How does an antibody grip a surface where charged side chains crowd around a few nonpolar ones? Burying a charge costs hydration, while nonpolar patches call for a close fit. That is the problem posed by this site on a DUF721 domain-containing protein from Gammaproteobacteria. All structures and binding changes here are computed predictions, not observations.

Target: MASDRRREGRRAARVVKDLLEERHRPRNALERLVKHAALRESWTEQLRAVLPPAIAPHCSVGDMDGARLTIHVVDSSWATRLRFELPKVEPALRALGDFAAVEEIRIRTAP

Starting antibody Fv: VH: EVKLVESGGDLVKPGGSLKLSCAASGFTVSSYDMSWVRQTPDKRLEWVATIDDDKGKTYYPDSVKGRFTISRDNAKNTLYLQIDSLKSEDTAIYFCARLISFGVMKYWGQGTSVTVSS VL: DIVMTQSPATLSVTPGDRVSLSCRASQTVDEFLHWYQQKSHESPRLLIKFVSTLISGIPSRFSGSGSGSDFTLSINSVEPEDVGVYYCQNSLTKHTTFGGGTKLEIK

Predicted complex (target, then binder):
């Protein structure tokens, strides 16, 4: 019992590593979820690199589905500030390979 | 493939009511800001309603506020425009549009014609 | 509401001409200015968003410029298929408005 859980834990950790490095095809819903979360972290780092420093910590990538980028913002005050920056930020984002296909940006606030 | 098909345009009398429909396919209506834009006989474009994808909040210009109601039915994936107390100046082709960022209208239907005449 | 004024009302040109269409807003709209083309018996088609960002699939002969309240759509070599009406739109707020349009026609 305990040895099976340890073996499952090491196997799961290896799959996470491989998903992040794109060396492993996801085999189930959990692996697909972990890969998607890792992509969002990478996208968030890239987003924050092109945002104004005052705004960047309050924004994260929620999802990127084809041409649609969803940005999560901590509250409506920061969402308003982000809205007015996006026409200038979008070209800078599209210059990054991962964002080249983006044609629309949606802002969401946390409840 | 994003597709929008308007229907329900008709010849109506002043003071009447009409409900326009916009059947959407290729995307989920509740996931996008959606708008109605009309084109009057002089070819001018006028925005008349938006429903946002966040909490379904609605927006109208003063010219139609109180008479026009935008709504959606997520089960039918359909956008609606209810037009009450119809006036002759409501005569137009009504388009629905799916917005992309911040009011940008990338996807348009073919339009449905409303004529208000006694 | 922000009034969008387009000029000229009609522009008659020869294929190959370079043309410029003007859009002026009654107040600053920052970068929230977009351009649409409508051909006869068709729906409007988005050409340019945020002043100068060309939409995928739109020919590179179209370009946009300007800032604040003064904007221009340029076609560097007009083709016969460019005949139609061109509209600008501001989306500074949810209360979006369109210009009256410029009709482009071939002599």
């Amino acid at each position: 019992m305990a040895s099976d859980r340890r073996r499952e834990g090491r196997r799961a950790a290896r799959v996470v590593k491989d998903l992040l490095e794109e060396r492993h095809r996801p085999r189930n819903a959990l692996e697909r979820l972990v890969k998607h979360a890792a992509l969002r972290e990478s996208w968030t780092e890239q987003l924050r690199a092109v945002l104004p420093p005052a705004i960047a910590p309050h924004c994260s990538v929620g999802d990127m589905d084809g041409a649609r980028l969803t940005i999560h913002v901590v509250d409506s005050s920061w969402a308003t500030r982000l809205r007015f920056e996006l026409p200038k930020v979008e070209p800078a984002l599209r210059a990054l390979g991962d964002f080249a296909a983006v044609e629309e940006i949606r802002i969401r606030t946390a409840p | 493939e994003v597709k929008l098909v308007e229907s329900g345009g008709d010849l109506v009398k002043p003071g009447g009511s009409l409900k326009l429909s916009c059947a959407a396919s290729g995307f989920t209506v509740s996931s996008y800001d959606m708008s109605w834009v009309r084109q009057t006989p002089d070819k001018r474009l006028e925005w008349v309603a938006t429903i946002d994808d966040d909490k379904g909040k609605t927006y109208y210009p003063d010219s139609v506020k109180g008479r026009f109601t935008i709504s959606r039915d997520n089960a039918k994936n359909t956008l609606y425009l209810q037009i009450d107390s119809l006036k002759s100046e409501d005569t137009a082709i009504y388009f629905c549009a799916r917005l992309i960022s911040f009011g940008v209208m990338k996807y348009w239907g073919q339009g449905t014609s409303v004529t208000v005449s006694s | 509401d922000i009034v969008m004024t387009q000029s000229p009302a009609t522009l008659s040109v020869t294929p190959g001409d370079r043309v410029s269409l003007s859009c002026r807003a009654s107040q600053t709209v920052d970068e929230f200015l977009h351009w649409y083309q409508q051909k006869s018996h068709e729906s409007p088609r988005l050409l340019i968003k945020f002043v100068s960002t060309l939409i995928s699939g739109i020919p590179s002969r179209f370009s946009g410029s300007g800032s604040g309240s003064d904007f221009t759509l340029s076609i560097n070599s007009v083709e016969p298929e460019d005949v139609g009406v061109y509209y600008c739109q501001n989306s500074l707020t949810k209360h979006t408005t369109f210009g009256g349009g410029t009709k482009l026609e071939i002599k």

Numbering is sequential along each chain. Binder residues are marked VH or VL, and unmarked residues belong to the target. Each variant is compared with the parent, the best design so far.

## VL F50M

VL F50, in CDR-L2, rests against P87 in a target helix. Can flexible methionine stand in for the ring?

Result: Predicted affinity is far lower, and no reliable pose emerges. A flat aromatic face probably suits proline better than a mobile chain does.

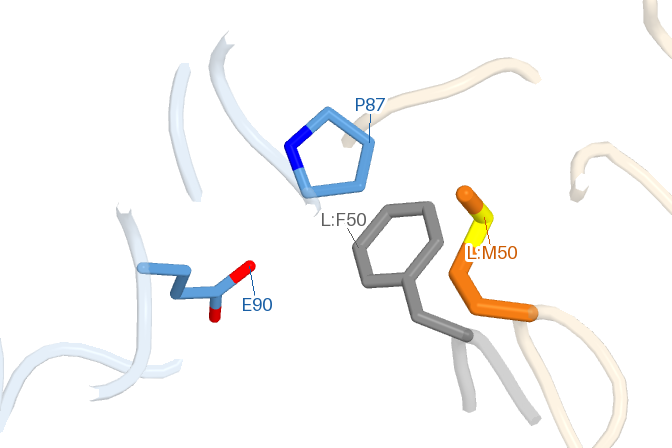
VL F50M beside P87 and E90, with the old side chain gray, the new one orange and target residues blue. Here and below, any dashes link polar atoms that lie close in one sampled model; the text follows the consensus of the predictions, so the two can differ.

## VH Y32E + VL F32D

VH Y32 in CDR-H1 packs against R68 and E104, while VL F32 in CDR-L1 covers R83, F84 and P87. With an arginine near each ring, what happens if both become acids?

Result: The pair is predicted to be severely damaging, leaving the placement uncertain. Lost packing may outweigh any charge attraction, though neither substitution can be blamed individually.

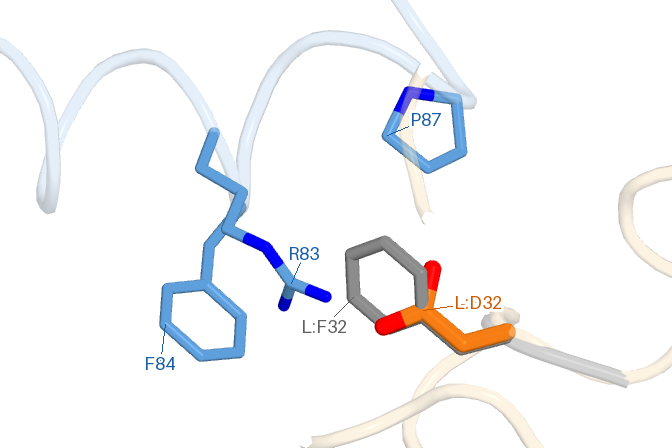
VL F32D overlaid on the parent's pose, with R83, F84 and P87.

## VL S91F

VL S91, in CDR-L3, hydrogen-bonds to R83 through its backbone. Is the side chain then free to grow?

Result: Computed binding goes down, with no dependable pose. Phenylalanine may be too bulky for the loop to keep its backbone in place.

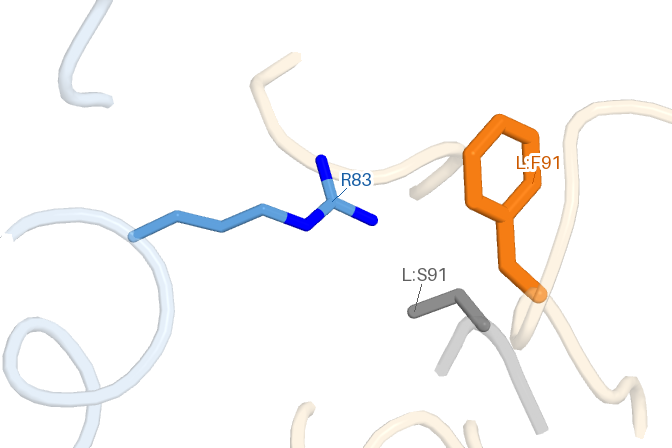
VL S91F near R83.

## VH R98S

VH R98, in CDR-H3, forms a salt bridge with E104 on a target strand. Will a small, neutral hydroxyl do instead?

Result: The substitution is predicted to destabilize the complex greatly, and the binding arrangement is unresolved. Serine presumably lacks both the reach and the charge to partner E104.

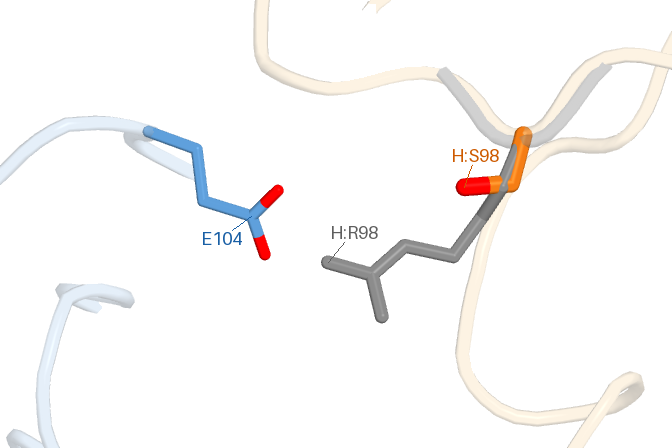
VH R98S superimposed on the parent's pose, with E104.

## VL L92A

VL L92 in CDR-L3 offers a backbone hydrogen bond to R83 and leans on F84. How much does its side chain matter?

Result: The variant is predicted to bind much worse and cannot be placed with confidence. A lone methyl group likely leaves F84 poorly covered.

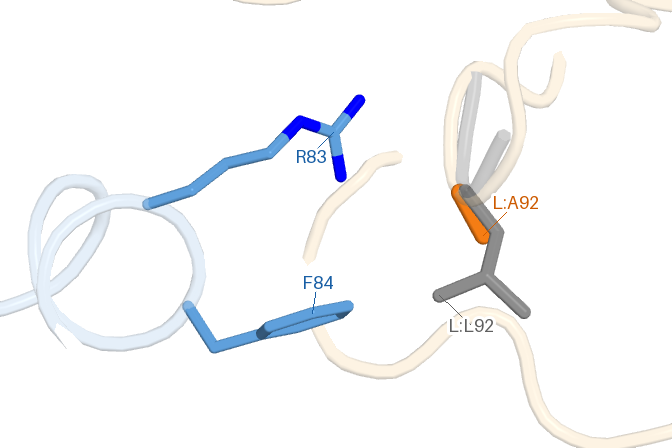
VL L92A laid over the parent's pose, with R83 and F84.

## VH S101I

VH S101, in CDR-H3, hydrogen-bonds to the backbone of I105. Does a hydrophobic side chain belong here?

Result: Computed binding falls sharply, and no trustworthy pose is found. Branched isoleucine cannot make a side-chain hydrogen bond and may crowd the polar groups nearby.

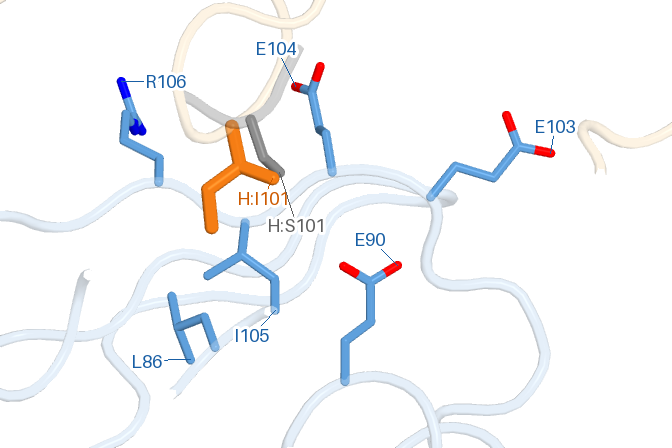
VH S101I overlaid on the parent's pose, amid L86, E90 and E103 through R106.

## VH S101Q

The parent still has VH S101 bonded to the I105 backbone. What about a longer, polar side chain?

Result: Glutamine is predicted to be advantageous, and this variant becomes the parent. VH Q101 hydrogen-bonds to E90 instead of I105. Elsewhere, VL E31 gains packing against K88, and VH Y32 loses it against E104. The amide's reach to a new polar partner plausibly explains the gain.

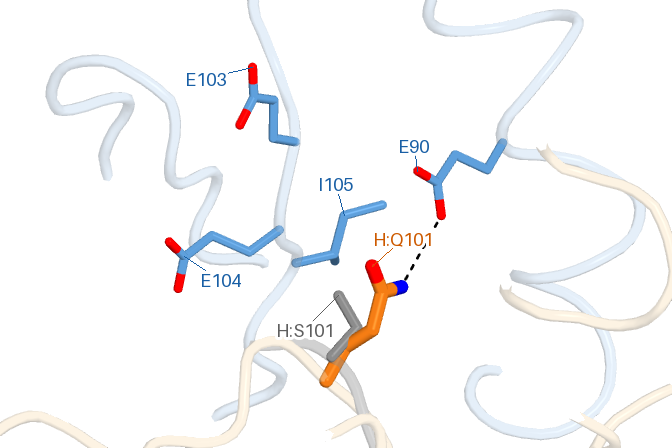
VH S101Q with E90, E103, E104 and I105.

## VL E31Y

VL E31, in CDR-L1, now lies against P87 and K88. Would an aromatic ring serve differently?

Result: Tyrosine is predicted to be tolerated, without benefit, so the parent stays. It touches the same two residues, and VH Y32 regains contact with E104. This position seems to need contact more than charge.

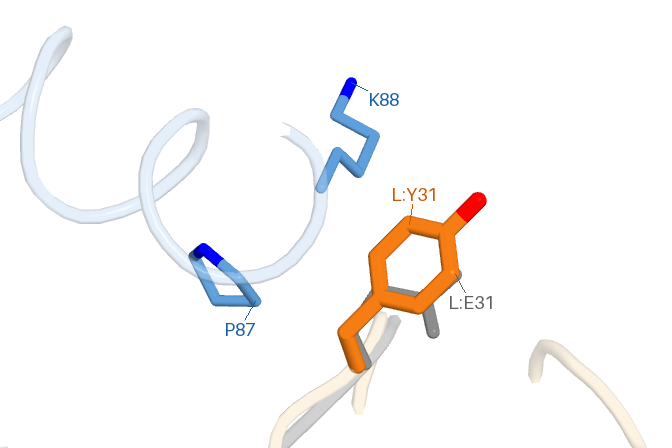
VL E31Y beside P87 and K88.

## VH Y32Q + VL D30V

VH Y32 packs against R68, and VL D30 in CDR-L1 only grazes F84. What follows from making the first an amide and the second nonpolar?

Result: Predicted affinity is much lower, with no credible pose. Both variants that replace VH Y32 fare badly, hinting that its ring matters, but each carries a second substitution.

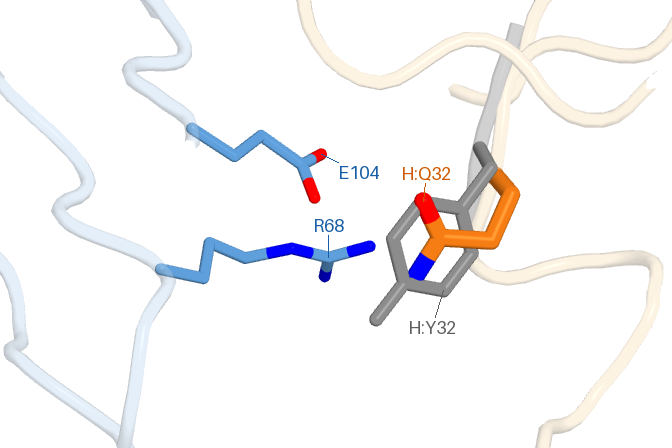
VH Y32Q near R68 and E104.

## VL S56T

VL S56, in CDR-L2, sits just within reach of E103 in a target loop. Does an added methyl group make a difference?

Result: Computed binding is essentially unchanged, and the parent is kept. VL T56 does hydrogen-bond to E103, but a bond at the rim may merely replace one with water.

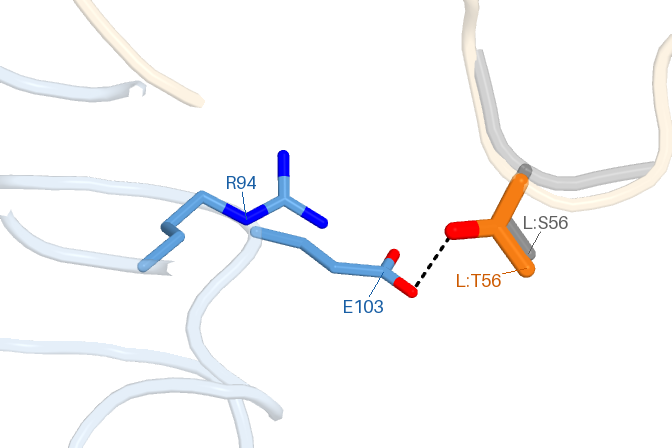
VL S56T with R94 and E103.

## VL T53Q

VL T53, also in CDR-L2, makes only glancing contact with R94. What does glutamine's extra length do?

Result: The substitution is predicted to stabilize the complex and is carried forward. VL Q53 hydrogen-bonds to the P87 backbone and packs against P91. It apparently spans a gap to the helix that threonine leaves open.

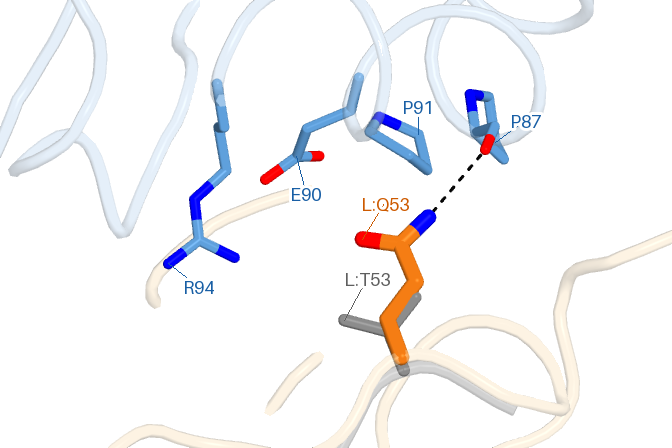
VL T53Q among P87, E90, P91 and R94.

## VL S91T

VL S91 still makes its backbone hydrogen bond to R83. How does threonine compare?

Result: Predicted affinity is about the same, so serine remains. The backbone bond survives. Considered alongside phenylalanine, this suggests room for a methyl group but not a ring.

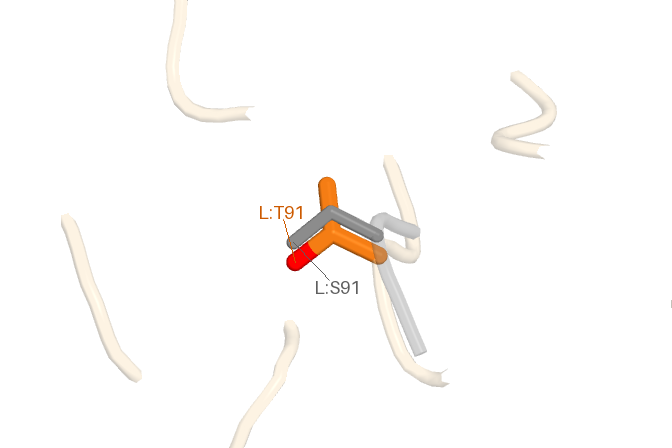
VL S91T, with no target residue close enough to draw.

## VH S31E + VH F102D

VH S31 in CDR-H1 bonds to R68 through its backbone. VH F102 in CDR-H3 packs against R83, L86 and I107. Can the interface take two more acids?

Result: This variant is predicted to bind better and becomes the parent. VH E31 keeps the backbone bond. VH D102 gives up L86 and I107, but still packs against R83 and adds a salt bridge to it. VL Q53 also gains packing with E90 and a hydrogen bond to R94. Complementing the arginine-rich surface is a plausible reason, although the two substitutions' contributions cannot be separated.

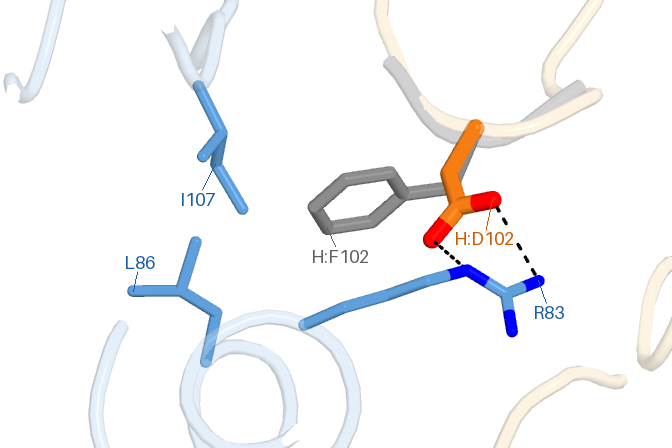
VH F102D with R83, L86 and I107.

## VL F32L + VL F50G

VL F32 covers R83, F84 and P87, and VL F50 also meets P87. Are these rings dispensable now?

Result: Computed binding goes down steeply, and the parent stands. VL L32 keeps F84 and P87 but loses R83, while VL G50 scarcely reaches P87. VH I100 gains a backbone-to-backbone hydrogen bond with I105, and VH Q101 packs against it. These gains apparently cannot offset the combined loss of helix coverage.

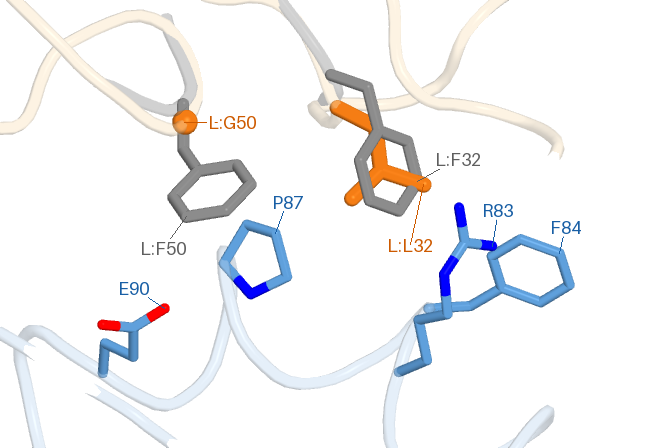
VL F32L + VL F50G facing R83, F84, P87 and E90.

## VL L92I

VL L92 still bonds to R83 through its backbone and packs against F84. Does it matter where the side chain branches?

Result: Isoleucine is predicted to be neutral, and leucine is retained. Both contacts persist, and VH Q101 picks up packing with I105. Given the alanine outcome, nonpolar bulk seems more important than exact shape.

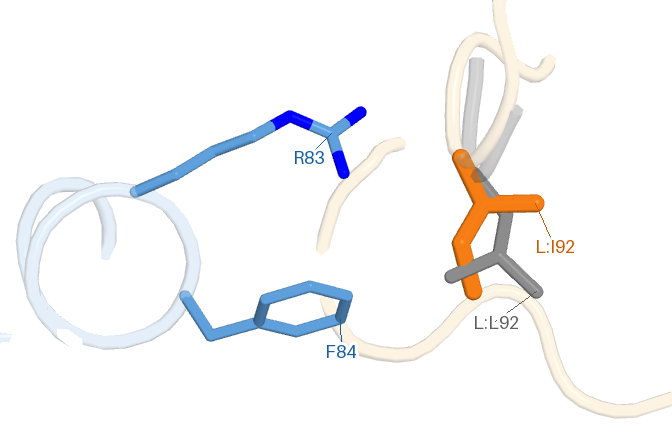
VL L92I beside R83 and F84.

## VL F50T

VL F50 remains against P87. Can compact threonine fill that role?

Result: The variant is predicted to bind worse and is set aside. VL T50 still touches P87, but VL Q53 loses its packing with P91. The ring may both cover the proline and support its own neighbor.

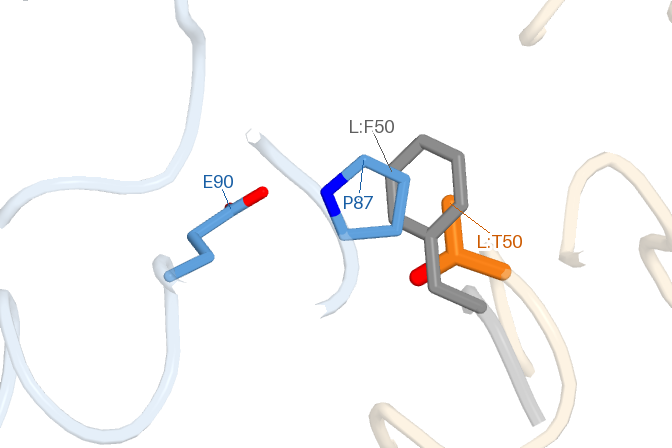
VL F50T near P87 and E90.

## What the target asks of a binder

The best design overall carries VH S31E + VH S101Q + VH F102D + VL T53Q. It is predicted to bind far better than the starting antibody, with a confidently modelled interface.

Final design: VH: EVKLVESGGDLVKPGGSLKLSCAASGFTVSEYDMSWVRQTPDKRLEWVATIDDDKGKTYYPDSVKGRFTISRDNAKNTLYLQIDSLKSEDTAIYFCARLIQDGVMKYWGQGTSVTVSS VL: DIVMTQSPATLSVTPGDRVSLSCRASQTVDEFLHWYQQKSHESPRLLIKFVSQLISGIPSRFSGSGSGSDFTLSINSVEPEDVGVYYCQNSLTKHTTFGGGTKLEIK

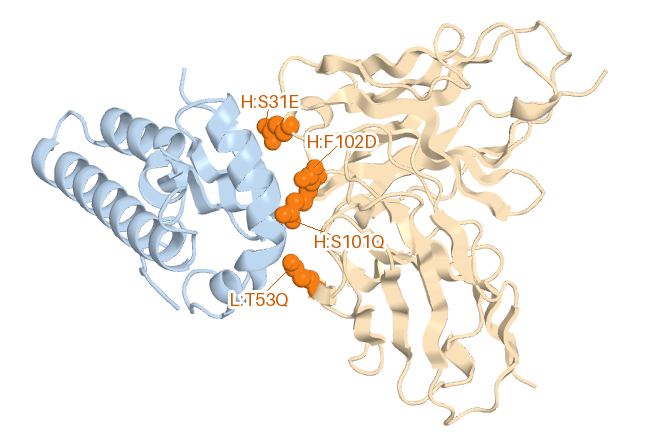
The final complex, with the target pale blue, the binder pale orange and side chains that differ from the start as orange spheres.

On the target's helix, the predictions favor broad nonpolar cover: an aromatic ring at VL 50 against P87, probably another at VL 32, and leucine or isoleucine at VL 92 against F84. VL 91 is best kept small, with its backbone bonded to R83. Glutamines at VH 101 and VL 53 supply the polar reach to E90, R94 and the P87 backbone.

Around that patch, the models favor matched charges. VH R98 pairs with E104, and VH D102, introduced only together with VH E31, pairs with R83. VH D53 bridges R68, R106 and R108, VH K106 meets E103, and VL K49 meets E90, though these three positions are untested. VL 31 and VL 56 appear more forgiving.

The predictions argue against stripping the rings from VL 50, VL 32 or VH 32, although the last two are tested only in pairs. They also disfavor removing the arginine at VH 98, shrinking VL 92, crowding VL 91 and placing a branched hydrophobic side chain at VH 101.